Target, a bacterial methylmalonyl-CoA mutase sequence: MSLEGKRILIAKPGLDGHDVGAKVIALALRDAGADVIYTGLRKSPDYIARVAVDEDVDAVGLSMLSGSHNEIVSETLLQLKELDASDIKIFVGGTIPKDDHAGLIAAGVSGIYTSDMAITDVLKEIELELRNA

Starting design, a 92-residue minibinder: SPQRDVMYVLLLVEMPDGGVEELNARFTAPATDENFDAFLELERRLKAVMPDPVITAEELEAGIEVIEDFMRRYGIPLDNYDELIELLEEAQ

Folding the sequences together gives this model.
Amino acid sequence: MSLEGKRILIAKPGLDGHDVGAKVIALALRDAGADVIYTGLRKSPDYIARVAVDEDVDAVGLSMLSGSHNEIVSETLLQLKELDASDIKIFVGGTIPKDDHAGLIAAGVSGIYTSDMAITDVLKEIELELRNA
Amino acid sequence: SPQRDVMYVLLLVEMPDGGVEELNARFTAPATDENFDAFLELERRLKAVMPDPVITAEELEAGIEVIEDFMRRYGIPLDNYDELIELLEEAQ
Repeated sequence: MSLEGKRILIAKPGLDGHDVGAKVIALALRDAGADVIYTGLRKSPDYIARVAVDEDVDAVGLSMLSGSHNEIVSETLLQLKELDASDIKIFVGGTIPKDDHAGLIAAGVSGIYTSDMAITDVLKEIELELRNA
Repeated sequence: SPQRDVMYVLLLVEMPDGGVEELNARFTAPATDENFDAFLELERRLKAVMPDPVITAEELEAGIEVIEDFMRRYGIPLDNYDELIELLEEAQ
């Protein structure tokens, strides 16, 4: 099981400096063979979608620390659609309330990953989702 | 072939005419633990001198000093460095 040839944008929203989780997932994706594109300072959906298209990524990982996570996801999906890039998968990580998970999946999110999940399980789910694309 | 990491820093700079100019600063480096840690340190240092989304020319100048120190310390070039310098000149 491998991510070789996959390109994954990690959009780390906010200026809060919660770097350890982003490092863990980025290194795991890299060890599985992915190229990692990283944005750490800004998280506007139009910016994220532009970078994702410009870098020809297979997926975007959104780490969201704001209360606007549903709006950010919906707008990012819309921006990708407007760029004719709906094939790019969206994964969501961070402190997302459990009650919001089903709605995010229904909106088009390919996976939601929280800190209580083992990184190897997260990696396997990402590999499966990108394999089946 | 060796994996490469890409780091983007979006700069939104207040111009003398009251407008805002955008530059998406792009760094590319070999995918190593050291270089990833370097990108995280760059982000942290930039947040310290550019805490708000739209920055002043003075904050841009401080950010450029951080970027130039990063480039020198880690040997990681900024892919669009010329555009960064032009942006500073226009903001002043």

The site on the target is a strand (D35 to Y38), the loop after it (T39 to K43) and two flanking helices, one bearing K23, A26, L27 and R30, the other Y47, R50, V51 and E55. The binder meets it mainly with two strands and its first helix. Every structure here, and every gain, loss or tie, is a computational estimate rather than a measurement.

## Round 1: position 47

Q: What does K47→E, in the binder's first helix, do to the starting design?

A: It is predicted to improve binding and becomes the current lead. The lysine lies against target L41 and hydrogen-bonds to the backbone of target L15, but sits near the positive target K12. Glutamate exchanges these contacts for a salt bridge with target R42. Elsewhere, binder L10 reaches target K43, binder V9 leaves target L41, and binder D5 and T32 lose their bonds to target R30. An acid plausibly suits these basic surroundings, though with so much shifting the gain cannot be pinned on the bridge.

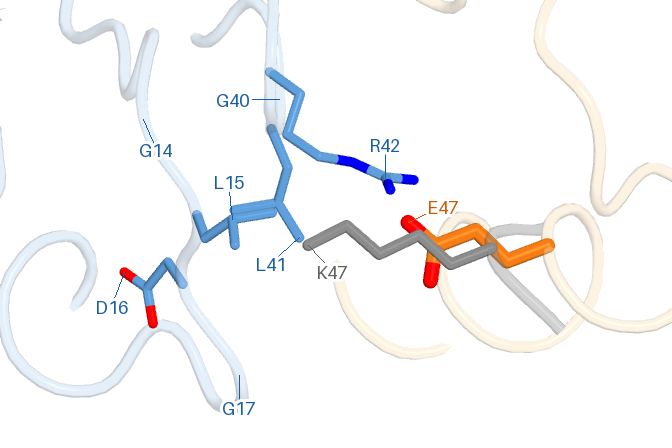
Binder K47→E near target L15, L41 and R42, with the old side chain gray, the new one orange and target residues blue. Dashes in these pictures mark polar contacts in a single prediction; the text goes by what most predictions agree on, which may be fewer bonds.

## Round 2: position 24

Q: How does N24→D, on the binder's second strand, compare with the current lead?

A: It ranks far worse and is discarded. Like asparagine, aspartate rests on target Y47 and hydrogen-bonds to it. It also adds a salt bridge with target R50, while binder T32 regains its backbone bond to target R30. These contacts do not explain the drop.

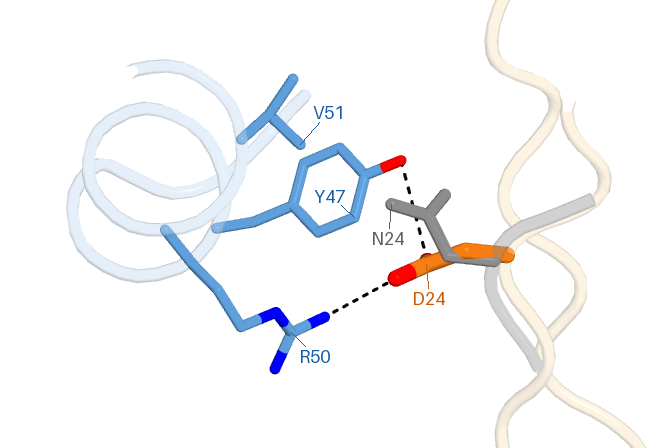
Binder N24→D with target Y47, R50 and V51.

## Round 3: position 26

Q: What follows from R26→A, farther along the same strand?

A: The substitution is predicted to impair binding greatly, so the current lead stands. Arginine forms a salt bridge with target E55, whereas alanine makes no lasting contact. Contacts along the target's loop also rearrange: binder Y8 bonds to the G40 backbone, binder V9 meets L41, binder L10 moves from K43 to R42, and binder E43 loses its bond to the L41 backbone. The bridge to E55 seems to be worth more than any repulsion between the arginine and nearby target R7.

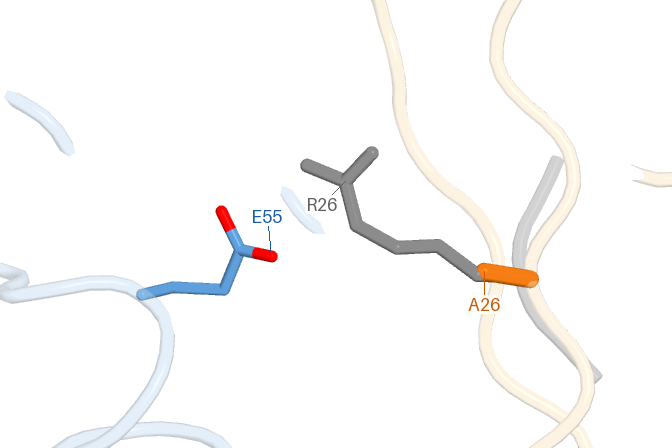
Binder R26→A with target E55.

## Round 4: position 21

Q: How does E21→Q, also on the second strand, fare?

A: It is superior by the score and is carried forward alongside K47→E. Neither side chain holds a steady contact with the target. The one addition is a hydrogen bond from binder E43 to target Y38. Removing a negative charge may act indirectly, but nothing at position 21 itself accounts for the gain.

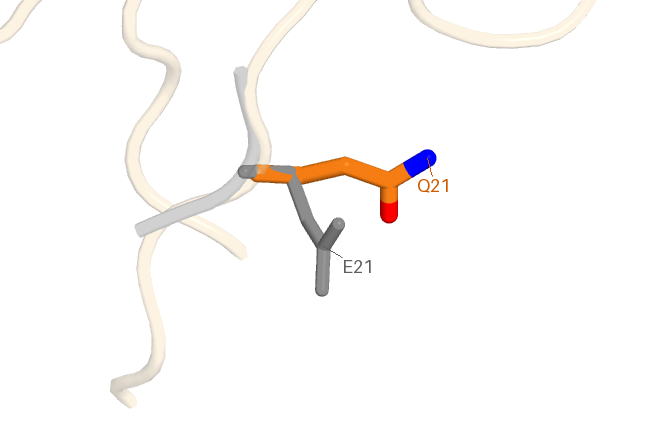
Binder E21→Q, with no target residue near enough to be drawn.

## Round 5: position 24

Q: With Q21 in the binder, what does N24→D do?

A: It ranks worse, and asparagine stays. Aspartate again keeps both interactions with target Y47 and pairs with target R50. Binder E22 already pairs with that arginine, so a second acid may add little, but this would not by itself explain a loss.

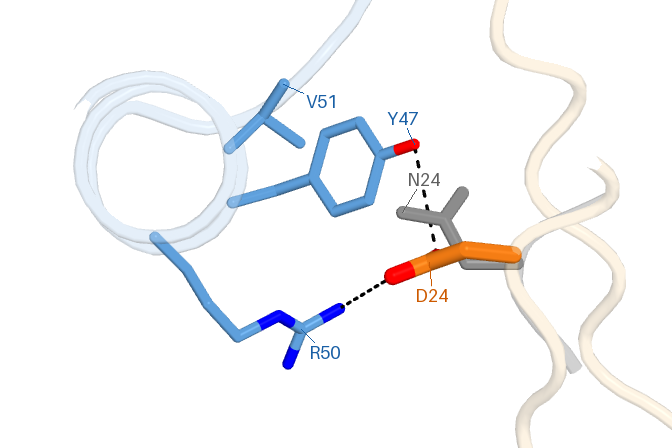
Binder N24→D beside target Y47, R50 and V51.

## Round 6: position 10

Q: What is the effect of L10→F, on the binder's first strand?

A: This design is far inferior by the score and is set aside. Leucine lies against target K43 and Y47. Phenylalanine keeps both, reaches target V51 and adds a backbone hydrogen bond to K43. Binder E43 and E47 also pick up target K12 and L41, respectively. However, binder N24 loses its hold on target Y47, and binder R4 loses a backbone bond to target D35. The broad, rigid ring probably crowds N24 away from the tyrosine.

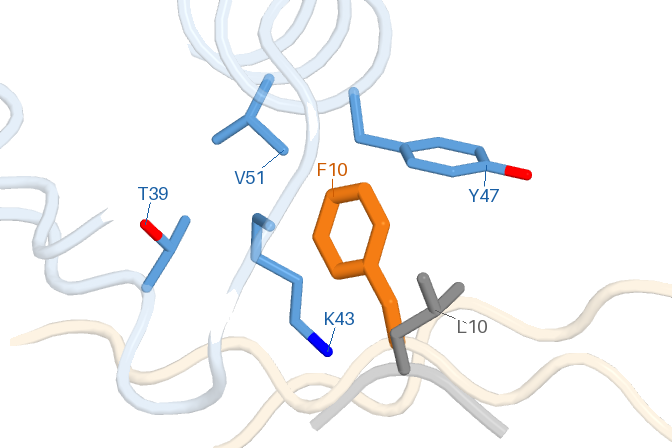
Binder L10→F with target T39, K43, Y47 and V51.

## Round 7: position 5

Q: How does D5→F, near the beginning of the first strand, change the design?

A: Binding is predicted to improve, and F5 joins E47 and Q21 in the current lead. The aspartate only grazes target R30 and V36. Phenylalanine settles against target L27, R30 and V36, and binder R4 gains a backbone-to-backbone hydrogen bond with V36. Leucine, valine and the aliphatic stem of arginine offer a nonpolar surface that a ring can cover, which may also steady the strand pairing.

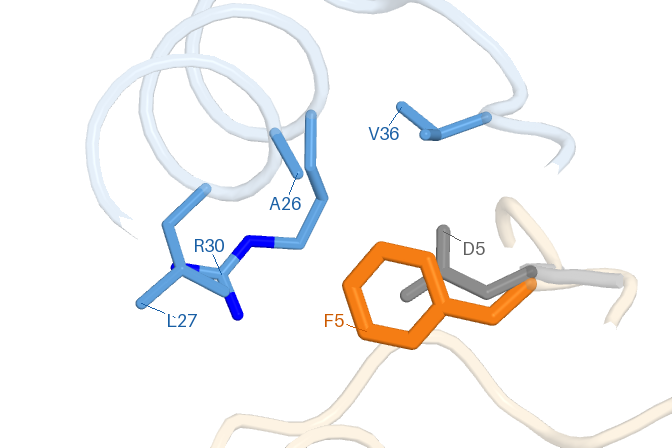
Binder D5→F with target A26, L27, R30 and V36.

## Round 8: position 24

Q: With F5 in the binder as well, how does N24→D compare?

A: It ranks about the same and is not adopted. Aspartate makes the same contacts with target Y47 and R50 as before, and binder Y8 now touches target T39. The same local chemistry has given a large loss, a plain loss and a tie, so its cost appears to depend on the rest of the design.

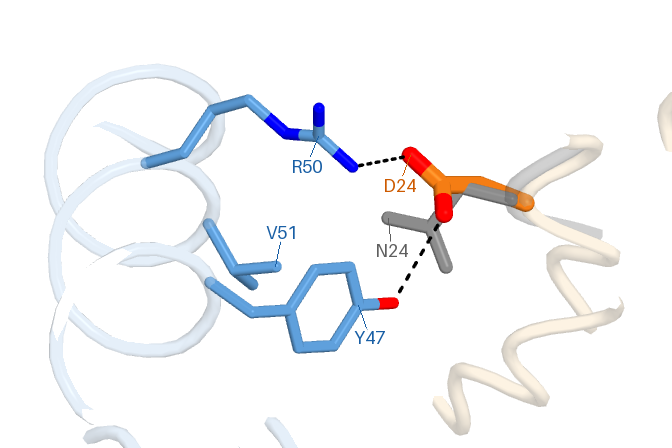
Binder N24→D next to target Y47, R50 and V51.

## Round 9: position 24

Q: What happens when the binder takes N24→Y?

A: Predicted binding is essentially unchanged, and the current lead keeps N24. Tyrosine gives up the hydrogen bond to target Y47 but spreads across target Y47, R50 and V51. Binder R44 also forms a salt bridge with target D19. Broader packing may offset the missing bond.

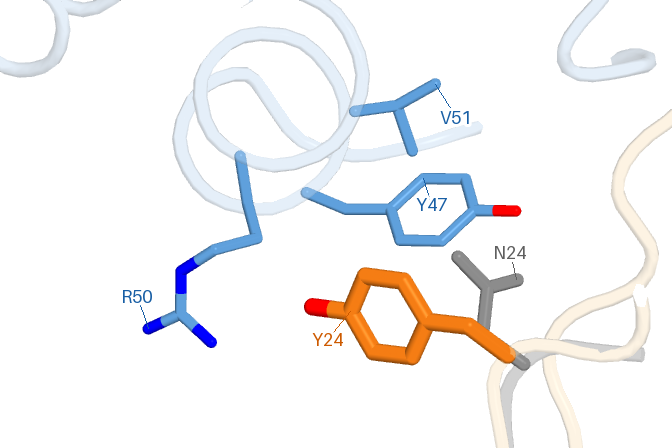
Binder N24→Y with target Y47, R50 and V51.

## Round 10: position 47

Q: What does E47→K, restoring the binder's original lysine, do now?

A: The two designs are level by the score, so E47 remains. The salt bridge with target R42 gives way to two positive charges close together, while binder D33 gains a contact with target L27. The contacts do not explain why this costs nothing. The advantage seen in round 1 seems not to persist once Q21 and F5 are present.

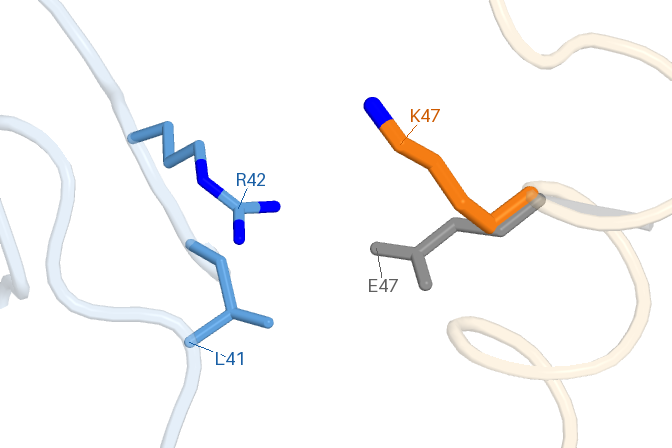
Binder E47→K with target L41 and R42.

## Round 11: position 36

Q: How does F36→H, in the binder's first helix, fare?

A: It is predicted to impair binding and is rejected. Phenylalanine sits among target K23, A26 and Y38. Histidine keeps K23 and Y38 but touches target L27 in place of A26. Contacts along the target's loop rearrange as in round 3, and binder E43 loses its hydrogen bonds to target Y38 and L41. A smaller, more polar ring probably fills this largely nonpolar space less well.

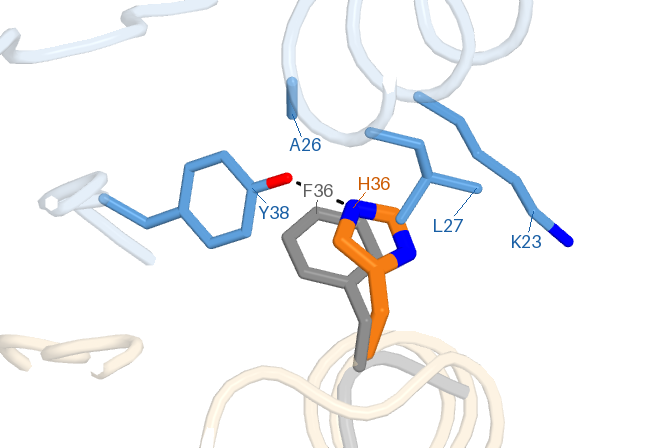
Binder F36→H with target K23, A26, L27 and Y38.

## Round 12: position 10

Q: What comes of L10→R on the binder's first strand?

A: It ties with the current lead, which is retained. Arginine preserves the packing against target K43 and Y47, although its charge comes near target R50. Binder D33 also touches target L27. Unlike phenylalanine, arginine leaves binder N24 on target Y47, suggesting that a flexible chain fits here where a rigid ring struggles.

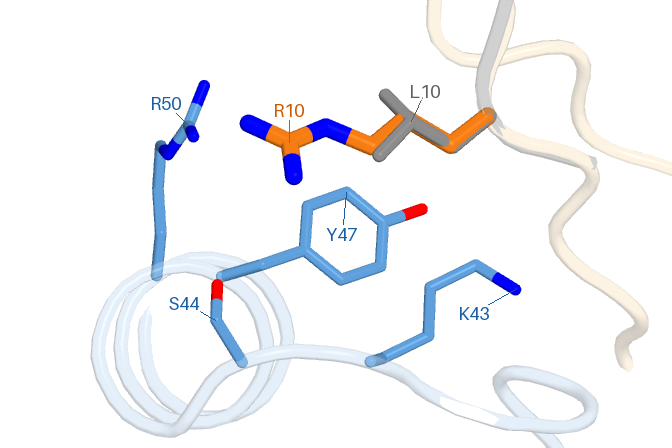
Binder L10→R with target K43, S44, Y47 and R50.

## Round 13: position 47

Q: How does the binder respond to E47→Q?

A: No appreciable change in binding is predicted, and glutamate is kept. Glutamine loses the bridge to target R42 and finds no regular partner. Binder R44 pairs with target D19, binder D33 meets target L27, and binder Q3 stops packing against target R30. With acid, base and amide all level, charge at position 47 appears to matter little in the current lead.

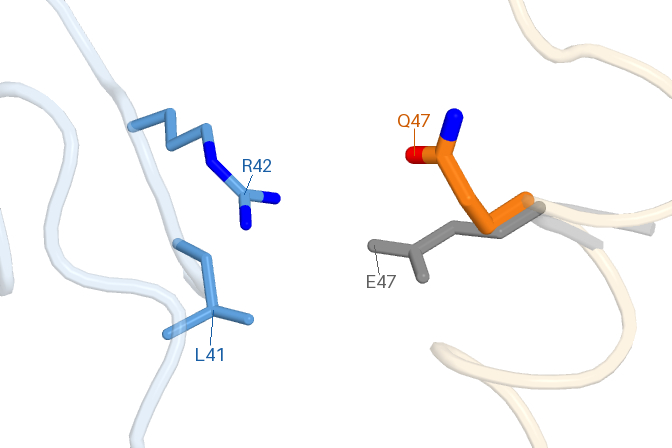
Binder E47→Q with target L41 and R42.

## Round 14: position 33

Q: What does D33→G, early in the binder's first helix, do?

A: It ranks about level, so D33 stays. The salt bridge with target R30 disappears, and glycine merely brushes target K23, L27 and R30. Binder F5, F36 and D37 gain packing against target A26, A22 and K23, respectively, while binder E43 loses its bond to target Y38. Closer packing by the neighbors may make up for the bridge.

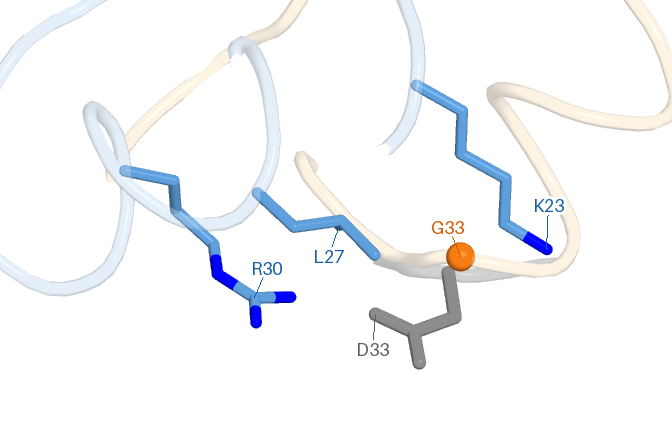
Binder D33→G with target K23, L27 and R30.

## Round 15: position 7

Q: How does M7→I, on the binder's first strand, compare?

A: The score does not separate the two, and methionine is retained. Both side chains lie against target Y38. Binder Y8 gains a contact with target T39, and binder E43 loses its hydrogen bond to target Y38. Either nonpolar residue seems adequate for covering the tyrosine.

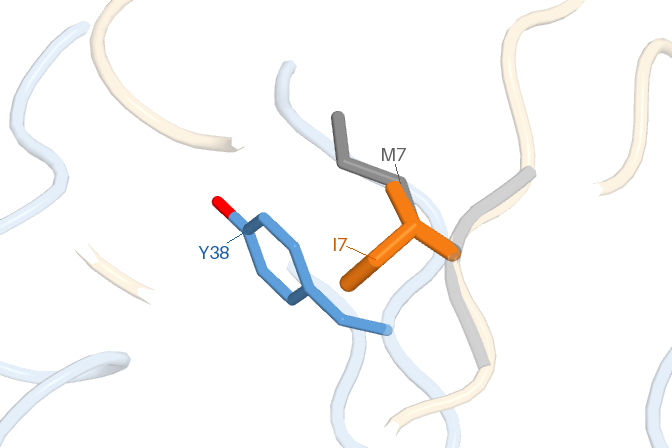
Binder M7→I with target Y38.

## Round 16: position 5

Q: What is the result of F5→Y, which adds a hydroxyl to the binder's ring?

A: Its predicted effect on binding is neutral, and the current lead keeps F5. Tyrosine stays on target V36 and hydrogen-bonds to target R30, but no longer packs against target L27 or R30. Binder Q3 loses its packing against R30 too. The polar bond may compensate for the lost nonpolar contact.

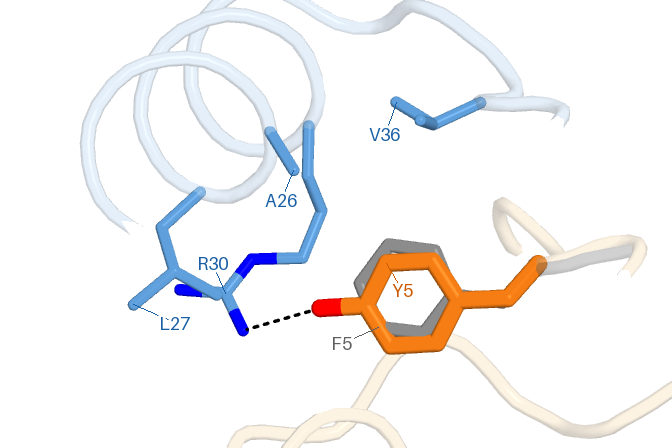
Binder F5→Y with target A26, L27, R30 and V36.

## Round 17: position 24

Q: How does N24→H on the binder's second strand fare?

A: It ranks neither clearly better nor worse and is not carried forward. Histidine rests on target Y47 without asparagine's hydrogen bond. Since it lacks the wider reach of tyrosine and still ties, that bond appears dispensable here. Every residue tried at this position keeps the packing against Y47.

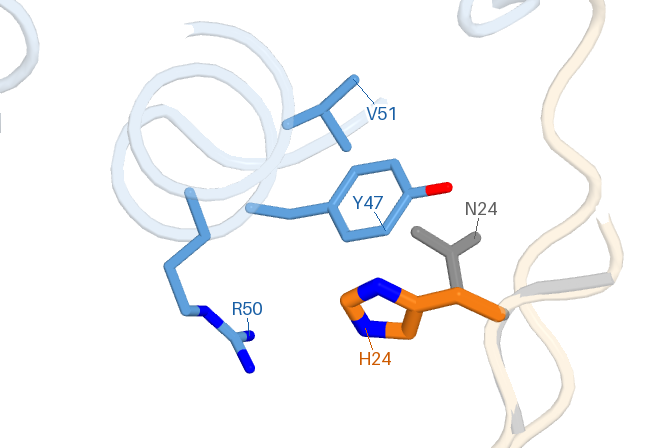
Binder N24→H with target Y47, R50 and V51.

## Round 18: position 22

Q: What does the charge reversal E22→K, on the same strand, do?

A: Binding is predicted to stay about the same, leaving the current lead in place. Glutamate's salt bridge with target R50 is lost, and lysine makes no sustained contact. The bridge may be exposed enough that water competes with it, making it worth little.

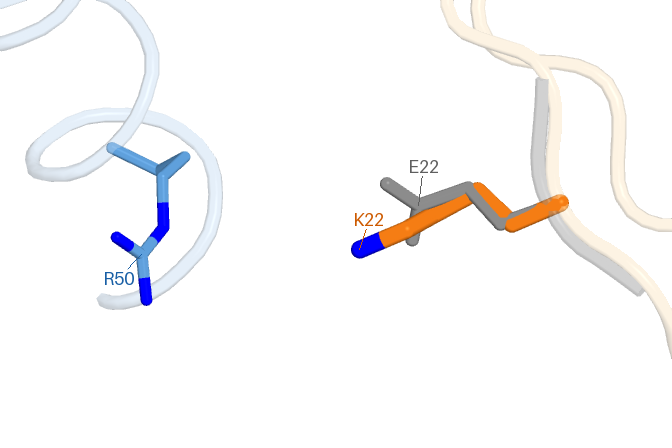
Binder E22→K with target R50.

## What the target wants

The best design overall is the one from round 7, carrying D5→F/E21→Q/K47→E. It ranks far better than the starting design, and its interface is modelled with confidence.

Final sequence: SPQRFVMYVLLLVEMPDGGVQELNARFTAPATDENFDAFLELERRLEAVMPDPVITAEELEAGIEVIEDFMRRYGIPLDNYDELIELLEEAQ

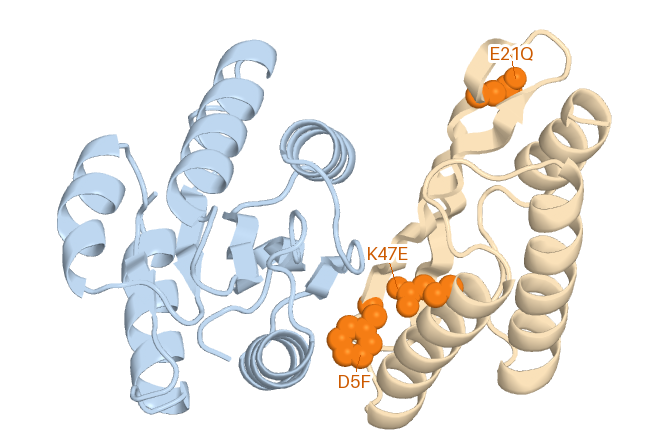
The whole final complex, with the target pale blue, the binder pale orange and the side chains that differ from the start as orange spheres.

The predictions favor a binder whose first strand pairs with the target's, through backbone bonds from binder R4, V6 and Y8 to target V36 and Y38. Those three binder residues were never varied, so their role is inferred from the structure alone.

Around that pairing, the predictions favor phenylalanine or tyrosine at binder position 5, over target V36 and beside R30, and phenylalanine at binder position 36, among target K23, A26 and Y38. They favor arginine at binder position 26, facing target E55. Methionine or isoleucine serves at binder position 7, leucine or arginine at 10, and asparagine, histidine or tyrosine at 24, against target Y47. Glutamine is preferred to glutamate at binder position 21, for no evident structural reason.

The salt bridges from binder E22, D33 and E47 can each be removed singly from the final design without predicted cost, although E47 helps when first introduced. The substitutions to avoid, by these predictions, are R26→A, L10→F and F36→H, along with N24→D, which at best ties despite its extra salt bridge.